# An antibody Fv against a HIRAN domain-containing protein

The target is a HIRAN domain-containing protein from Bacteroidota: MKTTKRHFLHFDIAGFTYWDGCEVLQELKVGTTLTLVRENDNQFDAYAVAIYFGDHKLGFIPRGENHQISKFLELGHSDLFETRINRLSPEENPENQVGVIVYLKAKTTKVE

The starting Fv, with its heavy chain (HC) and light chain (LC) each numbered sequentially, is: VH: EVTLKESGPALVKPTQTLTLTCTFSGFSQSFRHIIAGWIRQPPGKALEWLANIYGEKRKYYNPSLKNRLTISKDTSKNQVVLTMTNMDPVDTATYYCARLYEYGPYVWGQGTMVTVSS VL: DIQMTQSPSSLSASVGDRVTITCLASEDISDALAWYQQKPGKAPKLLIYAADNLFSGVPSRFSGSGSGTDYTLTISSLQPEDFATYYCQQVYDYPLTFGGGTKVEIK

The two are predicted to dock like this:
């Protein structure tokens, strides 16, 4: 079996209920693809990485876990990562409702 | 650098409806996701929170103002609009718009003074 | 509604003094408290968030402490530019209520 990606990071979304999470919760499923976006102008966290489902902001990578991904995104390497929901626990506390896994993708070799 | 600028009438007659507009600029994310709010301060008095808006649909209002407030976004103009009905002389205050994070207001406009007088 | 009782309402102090301002919440707000500085004719500026976190660019002489219902802003060595009114605000539950303010005057 060919290895195409490796586990890189997993976490629960920080601030899920403060943003658009409640508006889209019923559309989220285990396996849903998410987008990571660095917030360059975030005055609370210089390494802030926001998490999106389409046009909906779901929250952030937790402050203590965002430094490496933030640096890659700052330098334009967003294509290194595949981000997916790996757990939905809507009856838990807000900070434990949505689990996310980030994979590091294998480099794609272009065929001539 | 994010900046906020309030605009609206400086003078309103009692019973009229006040409409204030806050124009946002200098932000890097989609305006839809900027959390905004309004706070007022009567001359020489404490700050009073009025309303917050998250996205386009999640709105929170100070219940002491009994449905007199409406907050909305105009994403095409990068504006947040506050409407306050049935103005009274006690509503004379400086009105501030603010950008919020989960920890509260952190970028404020310079404020606009609204006087309610016959 | 969560009420915030701020004390003192005013104080006079000399440059170099240690200044302490307190806020009491009517119920547990779990460190969801912010402190603001407002100079005459200006908008408030955020000093402290989440009870004890210093906001970016704020001098280290400012600090926040407390938990539950009791919170404190401390200025370790008062400077001439610290002449202002200070407000606390709870951001735990709506409506988001402010304290009554503390005016700090320099003797």
């Amino acid at each position: 079996m060919k290895t195409t990606k490796r586990h890189f990071l997993h976490f629960d979304i920080a601030g899920f209920t403060y943003w658009d999470g409640c508006e889209v919760l019923q559309e989220l499923k285990v396996g849903t693809t998410l987008t990571l976006v660095r917030e360059n102008d975030n005055q609370f966290d210089a390494y802030a990485v926001a998490i999106y489902f389409g046009d909906h902001k779901l929250g952030f990578i937790p402050r203590g876990e965002n430094h490496q991904i933030s640096k890659f995104l700052e330098l334009g390497h967003s294509d290194l990562f595949e981000t997916r929901i790996n757990r939905l626990s809507p009856e838990e506390n807000p900070e434990n409702q949505v689990g996310v896994i980030v994979y590091l993708k294998a480099k794609t070799t272009k065929v001539e | 650098e994010v900046t906020l600028k309030e605009s609206g009438p400086a003078l309103v007659k009692p019973t009229q409806t006040l409409t204030l507009t806050c124009t946002f600029s200098g932000f890097s994310q989609s305006f839809r996701h900027i959390i905004a709010g309004w706070i007022r301060q009567p001359p020489g008095k404490a700050l009073e929170w009025l309303a917050n808006i998250y996205g386009e649909k999640r709105k929170y209002y100070n219940p002491s103002l009994k449905n007199r407030l409406t907050i909305s976004k105009d994403t095409s103009k990068n504006q947040v609009v506050l409407t306050m009905t049935n103005m009274d002389p006690v509503d004379t205050a400086t009105y501030y718009c603010a950008r919020l994070y989960e920890y509260g207001p952190y970028v404020w406009g310079q404020g606009t003074m609204v006087t309610v007088s016959s | 509604d969560i009420q915030m009782t701020q004390s003192p309402s005013s104080l006079s102090a000399s440059v170099g003094d240690r200044v302490t301002i307190t806020c009491l919440a009517s119920e547990d707000i779990s460190d969801a408290l912010a402190w603001y500085q407002q100079k005459p004719g200006k908008a408030p500026k955020l000093l402290i968030y989440a009870a004890d976190n210093l906001f970016s660019g704020v001098p280290s002489r400012f600090s926040g402490s407390g938990s539950g219902t009791d919170y404190t802003l401390t200025i370790s060595s008062l400077q001439p530019e610290d002449f202002a009114t200070y407000y606390c605000q709870q951001v735990y539950d709506y409506p988001l209520t402010f304290g009554g303010g503390t005016k700090v005057e320099i003797k």

All structures and effects on binding described here are computational predictions, not measurements.

## Around the target's Phe44

HC Tyr103Arg and HC Tyr106Thr, both in CDR-H3, are together predicted to weaken binding. In the parent, the best design so far, both tyrosines lie against Phe44 in a target loop. The variant cannot be placed on the target with confidence. Reduced cover for the phenyl ring is a possible cause, but neither replacement is tested alone, and the parent stays.

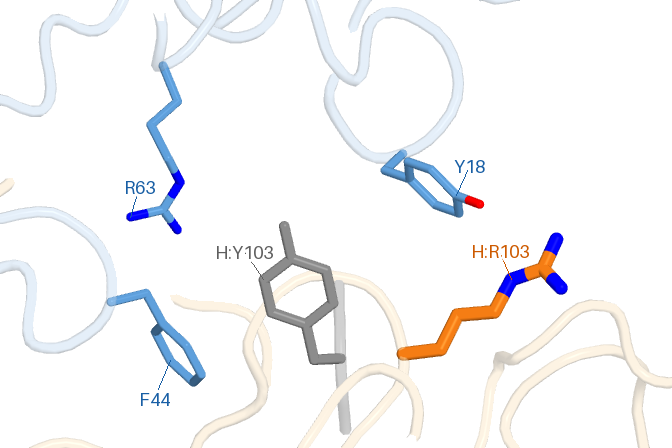
HC Tyr103Arg is laid onto the parent's pose, with the old side chain in gray, the new one in orange and the target's Tyr18, Phe44 and Arg63 in blue. In every panel, a dashed line is a polar contact in that particular model; the discussion ignores those that don't recur across predictions.

Combining HC His33Gln, HC Val107Tyr and LC Tyr49Phe leaves computed binding about the same. In CDR-H1, glutamine keeps the histidine's contacts with the target's Tyr52, Lys57 and Asp55 backbone, but gives up those with Asp20 and His56. HC Tyr107 gains a hydrogen bond to target Gln43, and LC Phe49 still meets Phe44 without the hydroxyl. Gains and losses may cancel, and nothing is carried forward.

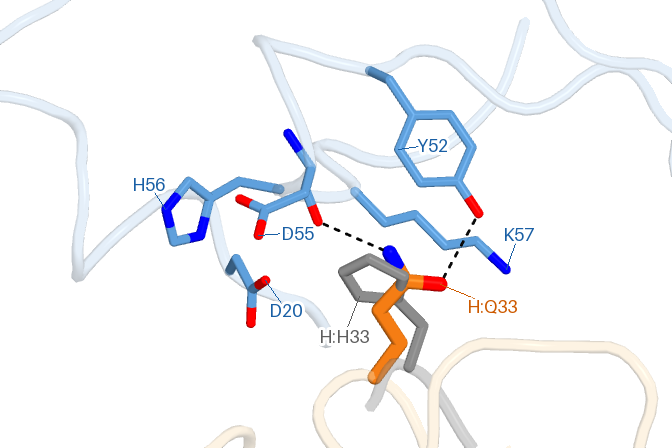
HC His33Gln is shown with the target's Asp20, Tyr52, Asp55, His56 and Lys57.

## The target's Tyr18 and Trp19

A variant with HC Arg58Lys, HC Tyr101Glu and HC Glu102Met is computed to be neutral and is not kept. HC Lys58 retains part of the arginine's hydrogen bonding to the target backbone. HC Glu101 still touches the target's Phe44, but loses Trp19, Asn42 and Phe60 and sits near the like charge of Glu39. HC Met102 reaches beyond target Tyr18 to Gly15 and Trp19, and HC Gln29 gains contacts with target Glu39 and Asp41. These additions may mask a cost at HC position 101.

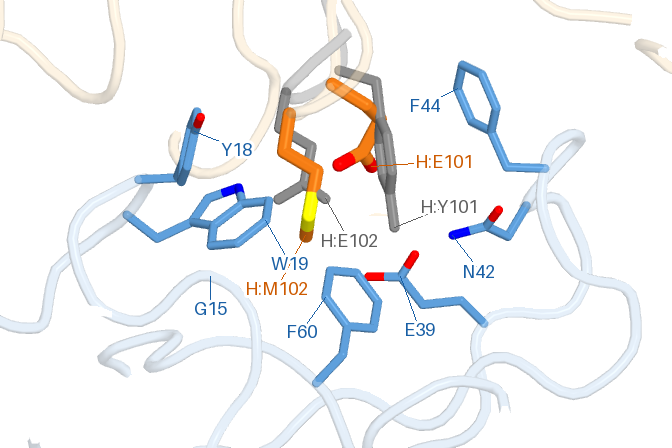
HC Tyr101Glu and HC Glu102Met appear among the target's Gly15, Tyr18, Trp19, Glu39, Asn42, Phe44 and Phe60.

With HC Tyr54Val, HC Lys57Tyr and LC Tyr49Lys, computed binding goes down. In the parent, which is retained, HC Tyr54 of CDR-H2 rests on target Tyr18, HC Lys57 grazes target Glu23, and the framework residue LC Tyr49 flanks target Phe44. The variant has no reliable binding geometry. A charged lysine may suit the surroundings of Phe44 poorly, though its share of the loss is unknown.

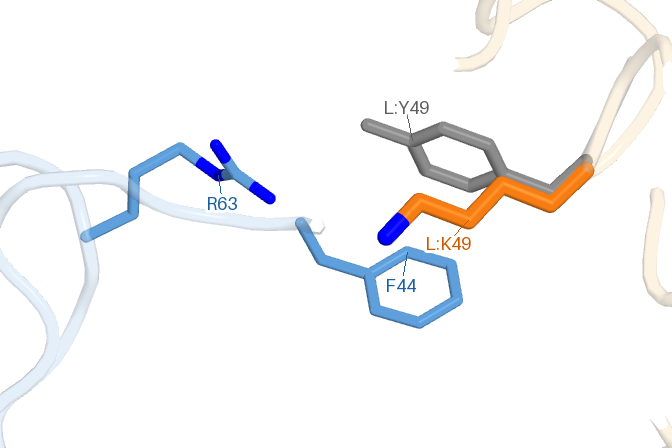
LC Tyr49Lys is superimposed on the parent's pose beside the target's Phe44 and Arg63.

The combination of HC Tyr54Glu, HC Gly55Tyr and HC Tyr103Val is computed to be unfavorable and is set aside. It removes rings that contact the target's Tyr18 and Phe44, and adds bulk where glycine only brushes Asp20. It also brings a carboxylate toward an acidic stretch of the target. Any of these could matter, but the modelled complex is too uncertain to distinguish them.

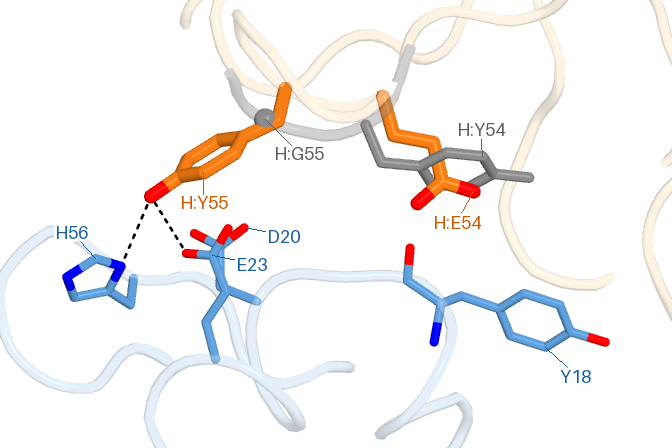
HC Gly55Tyr and HC Tyr54Glu are drawn with the target's Tyr18, Asp20, Glu23 and His56.

## CDR-H3 and the target's Asp41–Phe44 loop

HC Tyr106Asp, on its own, is predicted to strengthen binding. The tyrosine simply leans on target Phe44, whereas aspartate keeps that contact, fits against Gln43 and hydrogen-bonds to its backbone. A short carboxylate is a good acceptor for a backbone NH and may let the loop settle closer. Consistent with this, HC Val2 and HC Arg99 now reach target Asp41, and HC Gln29 reaches Glu39, although contacts with the target's His56 and Thr17 are lost. This variant becomes the parent.

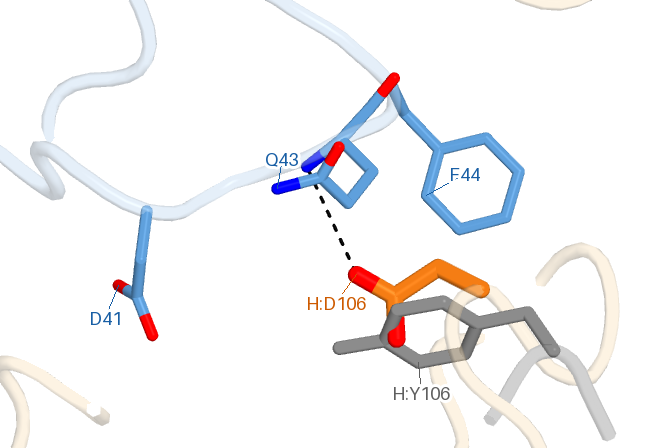
HC Tyr106Asp is shown beside the target's Asp41, Gln43 and Phe44.

When HC Ile35Val, HC Tyr103Phe and HC Pro105Ala are added, computed binding goes up, and all three are carried forward. Valine touches the target's Tyr18 and Trp19 as isoleucine does, and phenylalanine preserves the ring contact with Phe44. Alanine loses the proline's marginal contact with that same residue. The nonpolar contacts thus survive with smaller side chains, but they do not explain the gain.

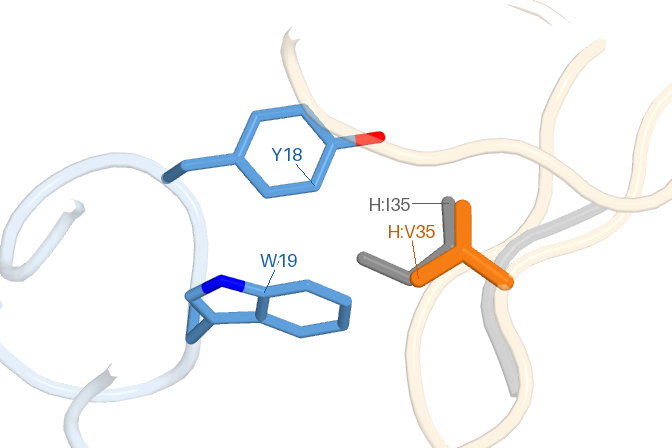
HC Ile35Val is shown with the target's Tyr18 and Trp19.

## CDR-H2 and its neighboring loops

The variant bearing HC Tyr54Gly, LC Asp31Asn and LC Ala32Lys is expected to be a stronger binder and becomes the parent. Glycine gives up the contact with target Tyr18, and neither CDR-L1 position steadily touches the target before or after. HC Arg58, however, gains a salt bridge to target Asp20 and a contact with Trp19. HC Ser28 adds a hydrogen bond to the target's Asp41 backbone, while HC Asp106 eases away from Gln43. Removing the ring may give the arginine room, and the added net positive charge may suit this acidic site, but neither effect is isolated.

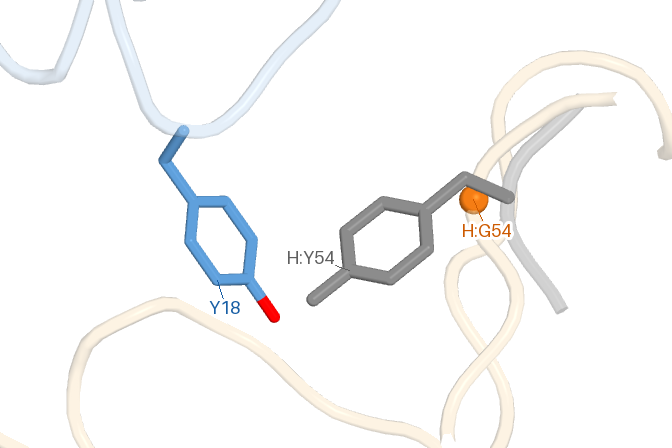
HC Tyr54Gly appears next to the target's Tyr18.

Together, HC Ser28Gly, HC Arg58Lys and HC Tyr101Lys are predicted to weaken binding greatly. All three alter well-connected residues of the parent. The serine hydrogen-bonds to target Asp41, and the arginine pairs with Asp20 and Glu23 in a target helix. The tyrosine lies among the target's Trp19, Asn42, Phe44 and Phe60 and hydrogen-bonds to Glu39. No dependable complex emerges, plausibly because several anchors are disturbed at once, and the variant is dropped.

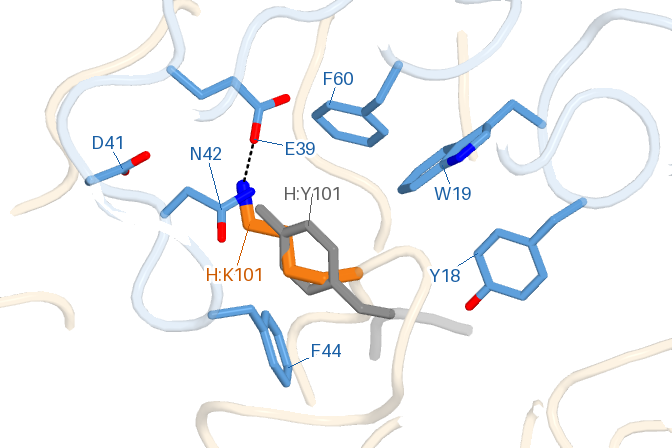
HC Tyr101Lys is drawn among the target's Tyr18, Trp19, Glu39, Asp41, Asn42, Phe44 and Phe60.

## The rim at the target's Asp41 and the aromatic center

HC Phe27Ile with HC Tyr60Lys makes no clear difference to predicted binding, so the parent stands. Either side chain at HC position 27 only skims target Asp41, and HC position 60 has no lasting contact. Nearby, HC Gln29 trades a hydrogen bond to target Lys57 for one to Asp41. The tolerance probably reflects how peripheral both replacements are.

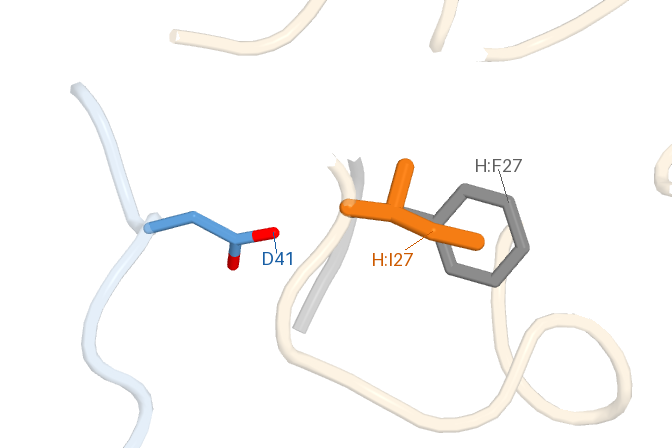
HC Phe27Ile is shown near the target's Asp41.

With HC Val35Ile, HC Glu102Trp and LC Phe55Ile, computed binding goes down sharply, and none is kept. In the parent, the HC residues meet the target's Tyr18, the valine also touches Trp19, and LC Phe55 covers the target's Gln43 and Phe44. The variant's placement is unresolved. Since earlier parents accommodate HC Ile35, suspicion falls more on the bulky tryptophan or the β-branched LC isoleucine.

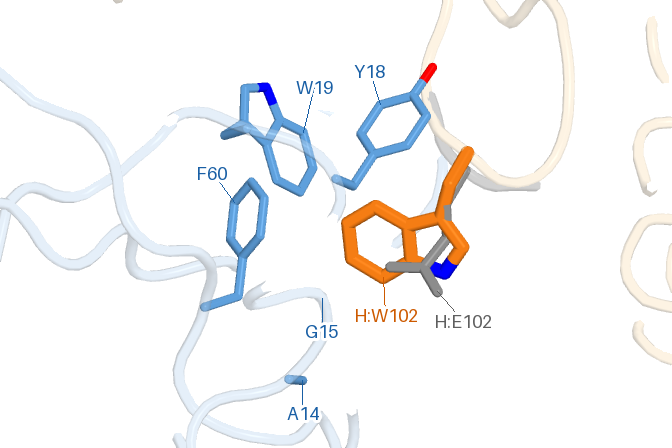
HC Glu102Trp appears with the target's Ala14, Gly15, Tyr18, Trp19 and Phe60.

The pair HC Phe27Tyr and HC Val107Leu is computed to be roughly neutral and is not adopted. Tyrosine loses a faint contact with target Asp41, while leucine, like valine, hardly reaches Gln43. HC Ser28 also sheds part of its interaction with target Asp41, which suggests that the fit at this rim has some latitude.

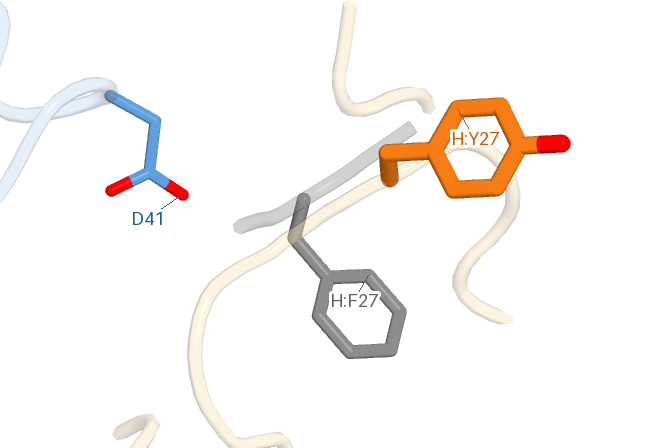
HC Phe27Tyr is drawn with the target's Asp41.

The single replacement HC Tyr101His is expected to give a much weaker binder. Histidine still touches the target's Trp19 and Phe44, but loses Asn42, Phe60 and the hydrogen bonds to Tyr18 and Glu39. Salt bridges from HC Arg32 to target Asp55 and from HC Arg58 to target Glu23 also disappear. The smaller ring seems unable to span the site, so tyrosine stays. The earlier neutral result with glutamate here involves a different parent and accompanying replacements that may compensate.

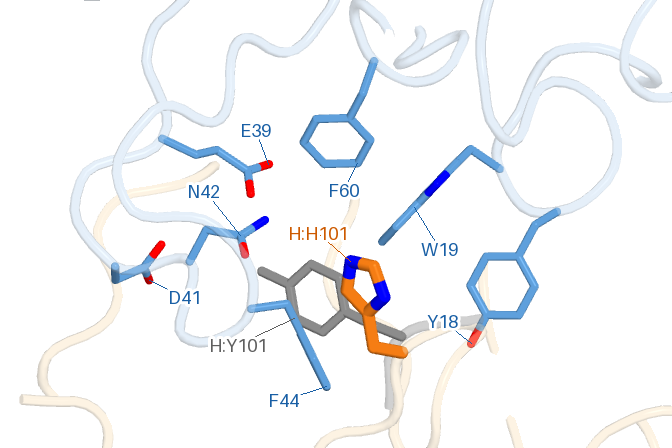
HC Tyr101His is shown among the target's Tyr18, Trp19, Glu39, Asp41, Asn42, Phe44 and Phe60.

## Where both chains meet the target's Phe44

HC Phe103Tyr plus LC Tyr49Phe leaves predicted binding essentially unchanged, and the parent is retained. Both rings stay against target Phe44. At LC position 49, a hydrogen bond to target Arg63 gives way to simple packing, and elsewhere HC Arg32 loses its salt bridge to target Asp55. At these two positions the hydroxyl appears to matter little, unless opposing effects cancel.

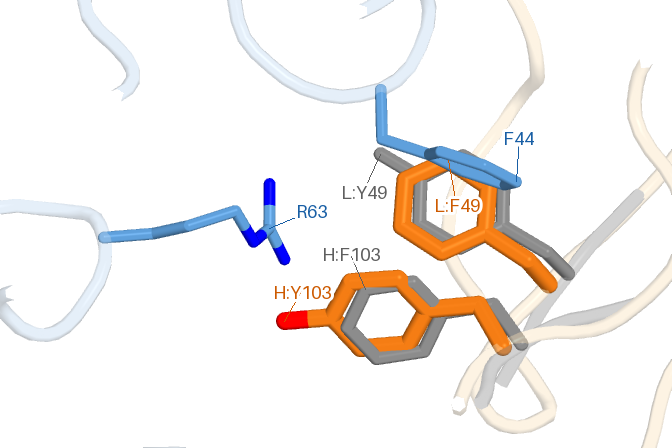
LC Tyr49Phe and HC Phe103Tyr appear with the target's Phe44 and Arg63.

A variant combining HC Ser28Thr, HC Phe103Ser and HC Asp106Arg is computed to be strongly unfavorable and is discarded. The parent's serine hydrogen-bonds to target Asp41, while its phenylalanine and aspartate border Phe44. The variant yields no trustworthy arrangement from which to read new contacts. Losing a ring and exchanging a short acid for a long cation are both plausible causes, and threonine's extra methyl group may also contribute.

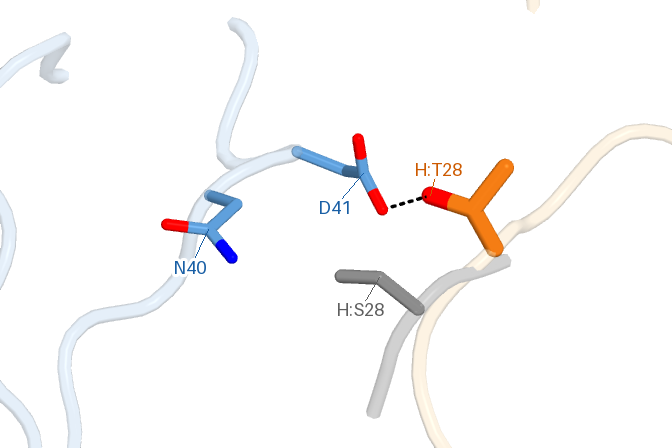
HC Ser28Thr is shown beside the target's Asn40 and Asp41.

HC Phe31Leu and LC Phe55Leu are jointly predicted to strengthen binding, and both enter the parent. HC position 31 makes no persistent target contact in either form. In CDR-L2, leucine covers the target's Gln43 and Phe44 as phenylalanine does. HC Asp106 regains its packing and backbone hydrogen bond with target Gln43, while HC Ser28 loosens its hold on Asp41. The smaller LC residue may help the target loop seat against the aspartate, though an indirect effect of HC Leu31 is also possible.

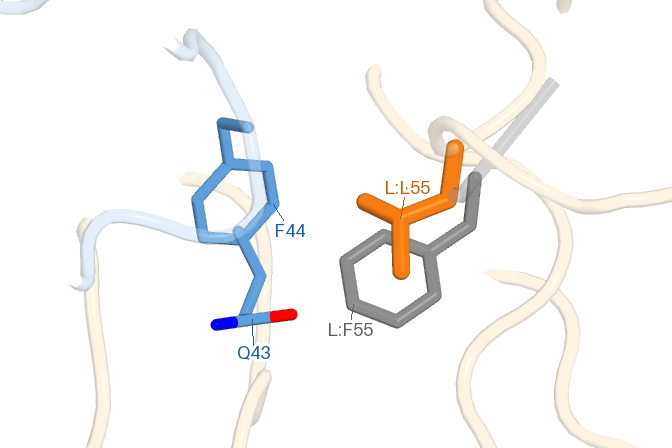
LC Phe55Leu is drawn with the target's Gln43 and Phe44.

## CDR-H3 at the target's Tyr18

With HC Glu102Phe alone, computed binding goes down steeply, so glutamate is kept. Both side chains contact target Tyr18, but the backbone hydrogen bond from HC Leu100 to that residue is lost. A rigid ring may displace Tyr18 or distort CDR-H3. That reading also fits the predicted loss in the variant with tryptophan here and the neutral result in the one with flexible methionine.

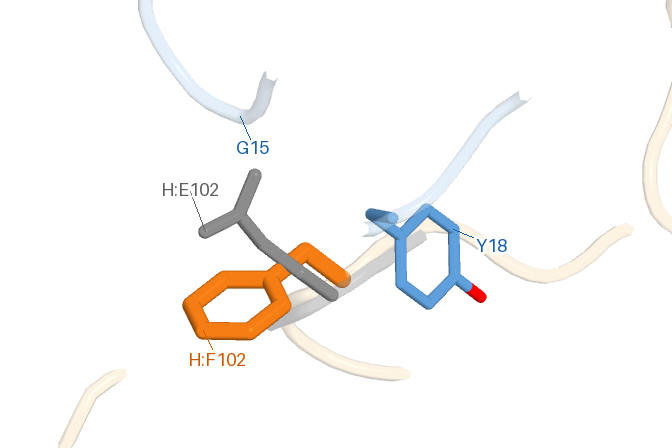
HC Glu102Phe is shown with the target's Gly15 and Tyr18.

## The whole interface

The best design carries HC Phe31Leu, Ile35Val, Tyr54Gly, Tyr103Phe, Pro105Ala and Tyr106Asp, with LC Asp31Asn, Ala32Lys and Phe55Leu. Its interface is modelled with confidence, and it is expected to be a much stronger binder than the starting Fv.

Its sequence is: VH: EVTLKESGPALVKPTQTLTLTCTFSGFSQSLRHIVAGWIRQPPGKALEWLANIGGEKRKYYNPSLKNRLTISKDTSKNQVVLTMTNMDPVDTATYYCARLYEFGADVWGQGTMVTVSS VL: DIQMTQSPSSLSASVGDRVTITCLASEDISNKLAWYQQKPGKAPKLLIYAADNLLSGVPSRFSGSGSGTDYTLTISSLQPEDFATYYCQQVYDYPLTFGGGTKVEIK

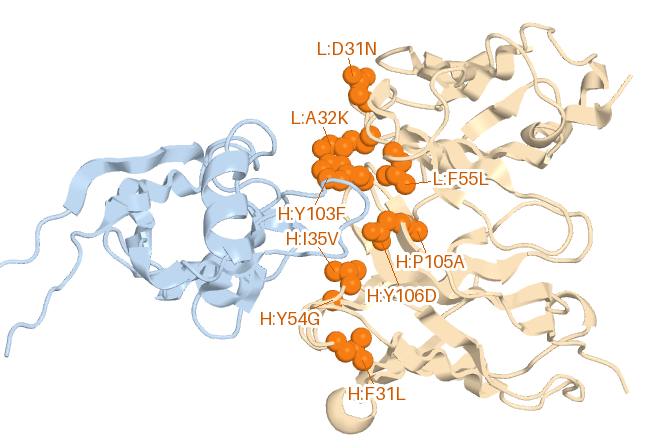
The final complex has the target in pale blue, the binder in pale orange and the side chains that differ from the start as orange spheres.

The predictions favor tyrosine at HC position 101, spanning the target's Trp19, Phe44 and Phe60 and hydrogen-bonding to Glu39. At HC position 106 they favor a short aspartate that can reach the target's Gln43 backbone, and at HC position 102 glutamate over an aromatic ring. Each of these preferences is supported by a single replacement.

The remaining preferences come from combined replacements and modelled contacts. Around target Phe44, they point to a nonpolar enclosure, with phenylalanine or tyrosine at HC position 103 and LC position 49, and leucine at LC positions 46 and 55. A small aliphatic residue at HC position 35 suits the target's Tyr18 and Trp19, and HC position 54 needs no side chain. The target's acids are met by cations and hydrogen-bond donors: HC Arg58 for Asp20 and Glu23, HC Arg32 and HC His33 for Asp55, and HC Ser28 and HC Arg99 for Asp41.

The predictions argue most directly against histidine at HC position 101 and phenylalanine at HC position 102. They also disfavor every combination tried that puts a new lysine or arginine into the positions enclosing target Phe44.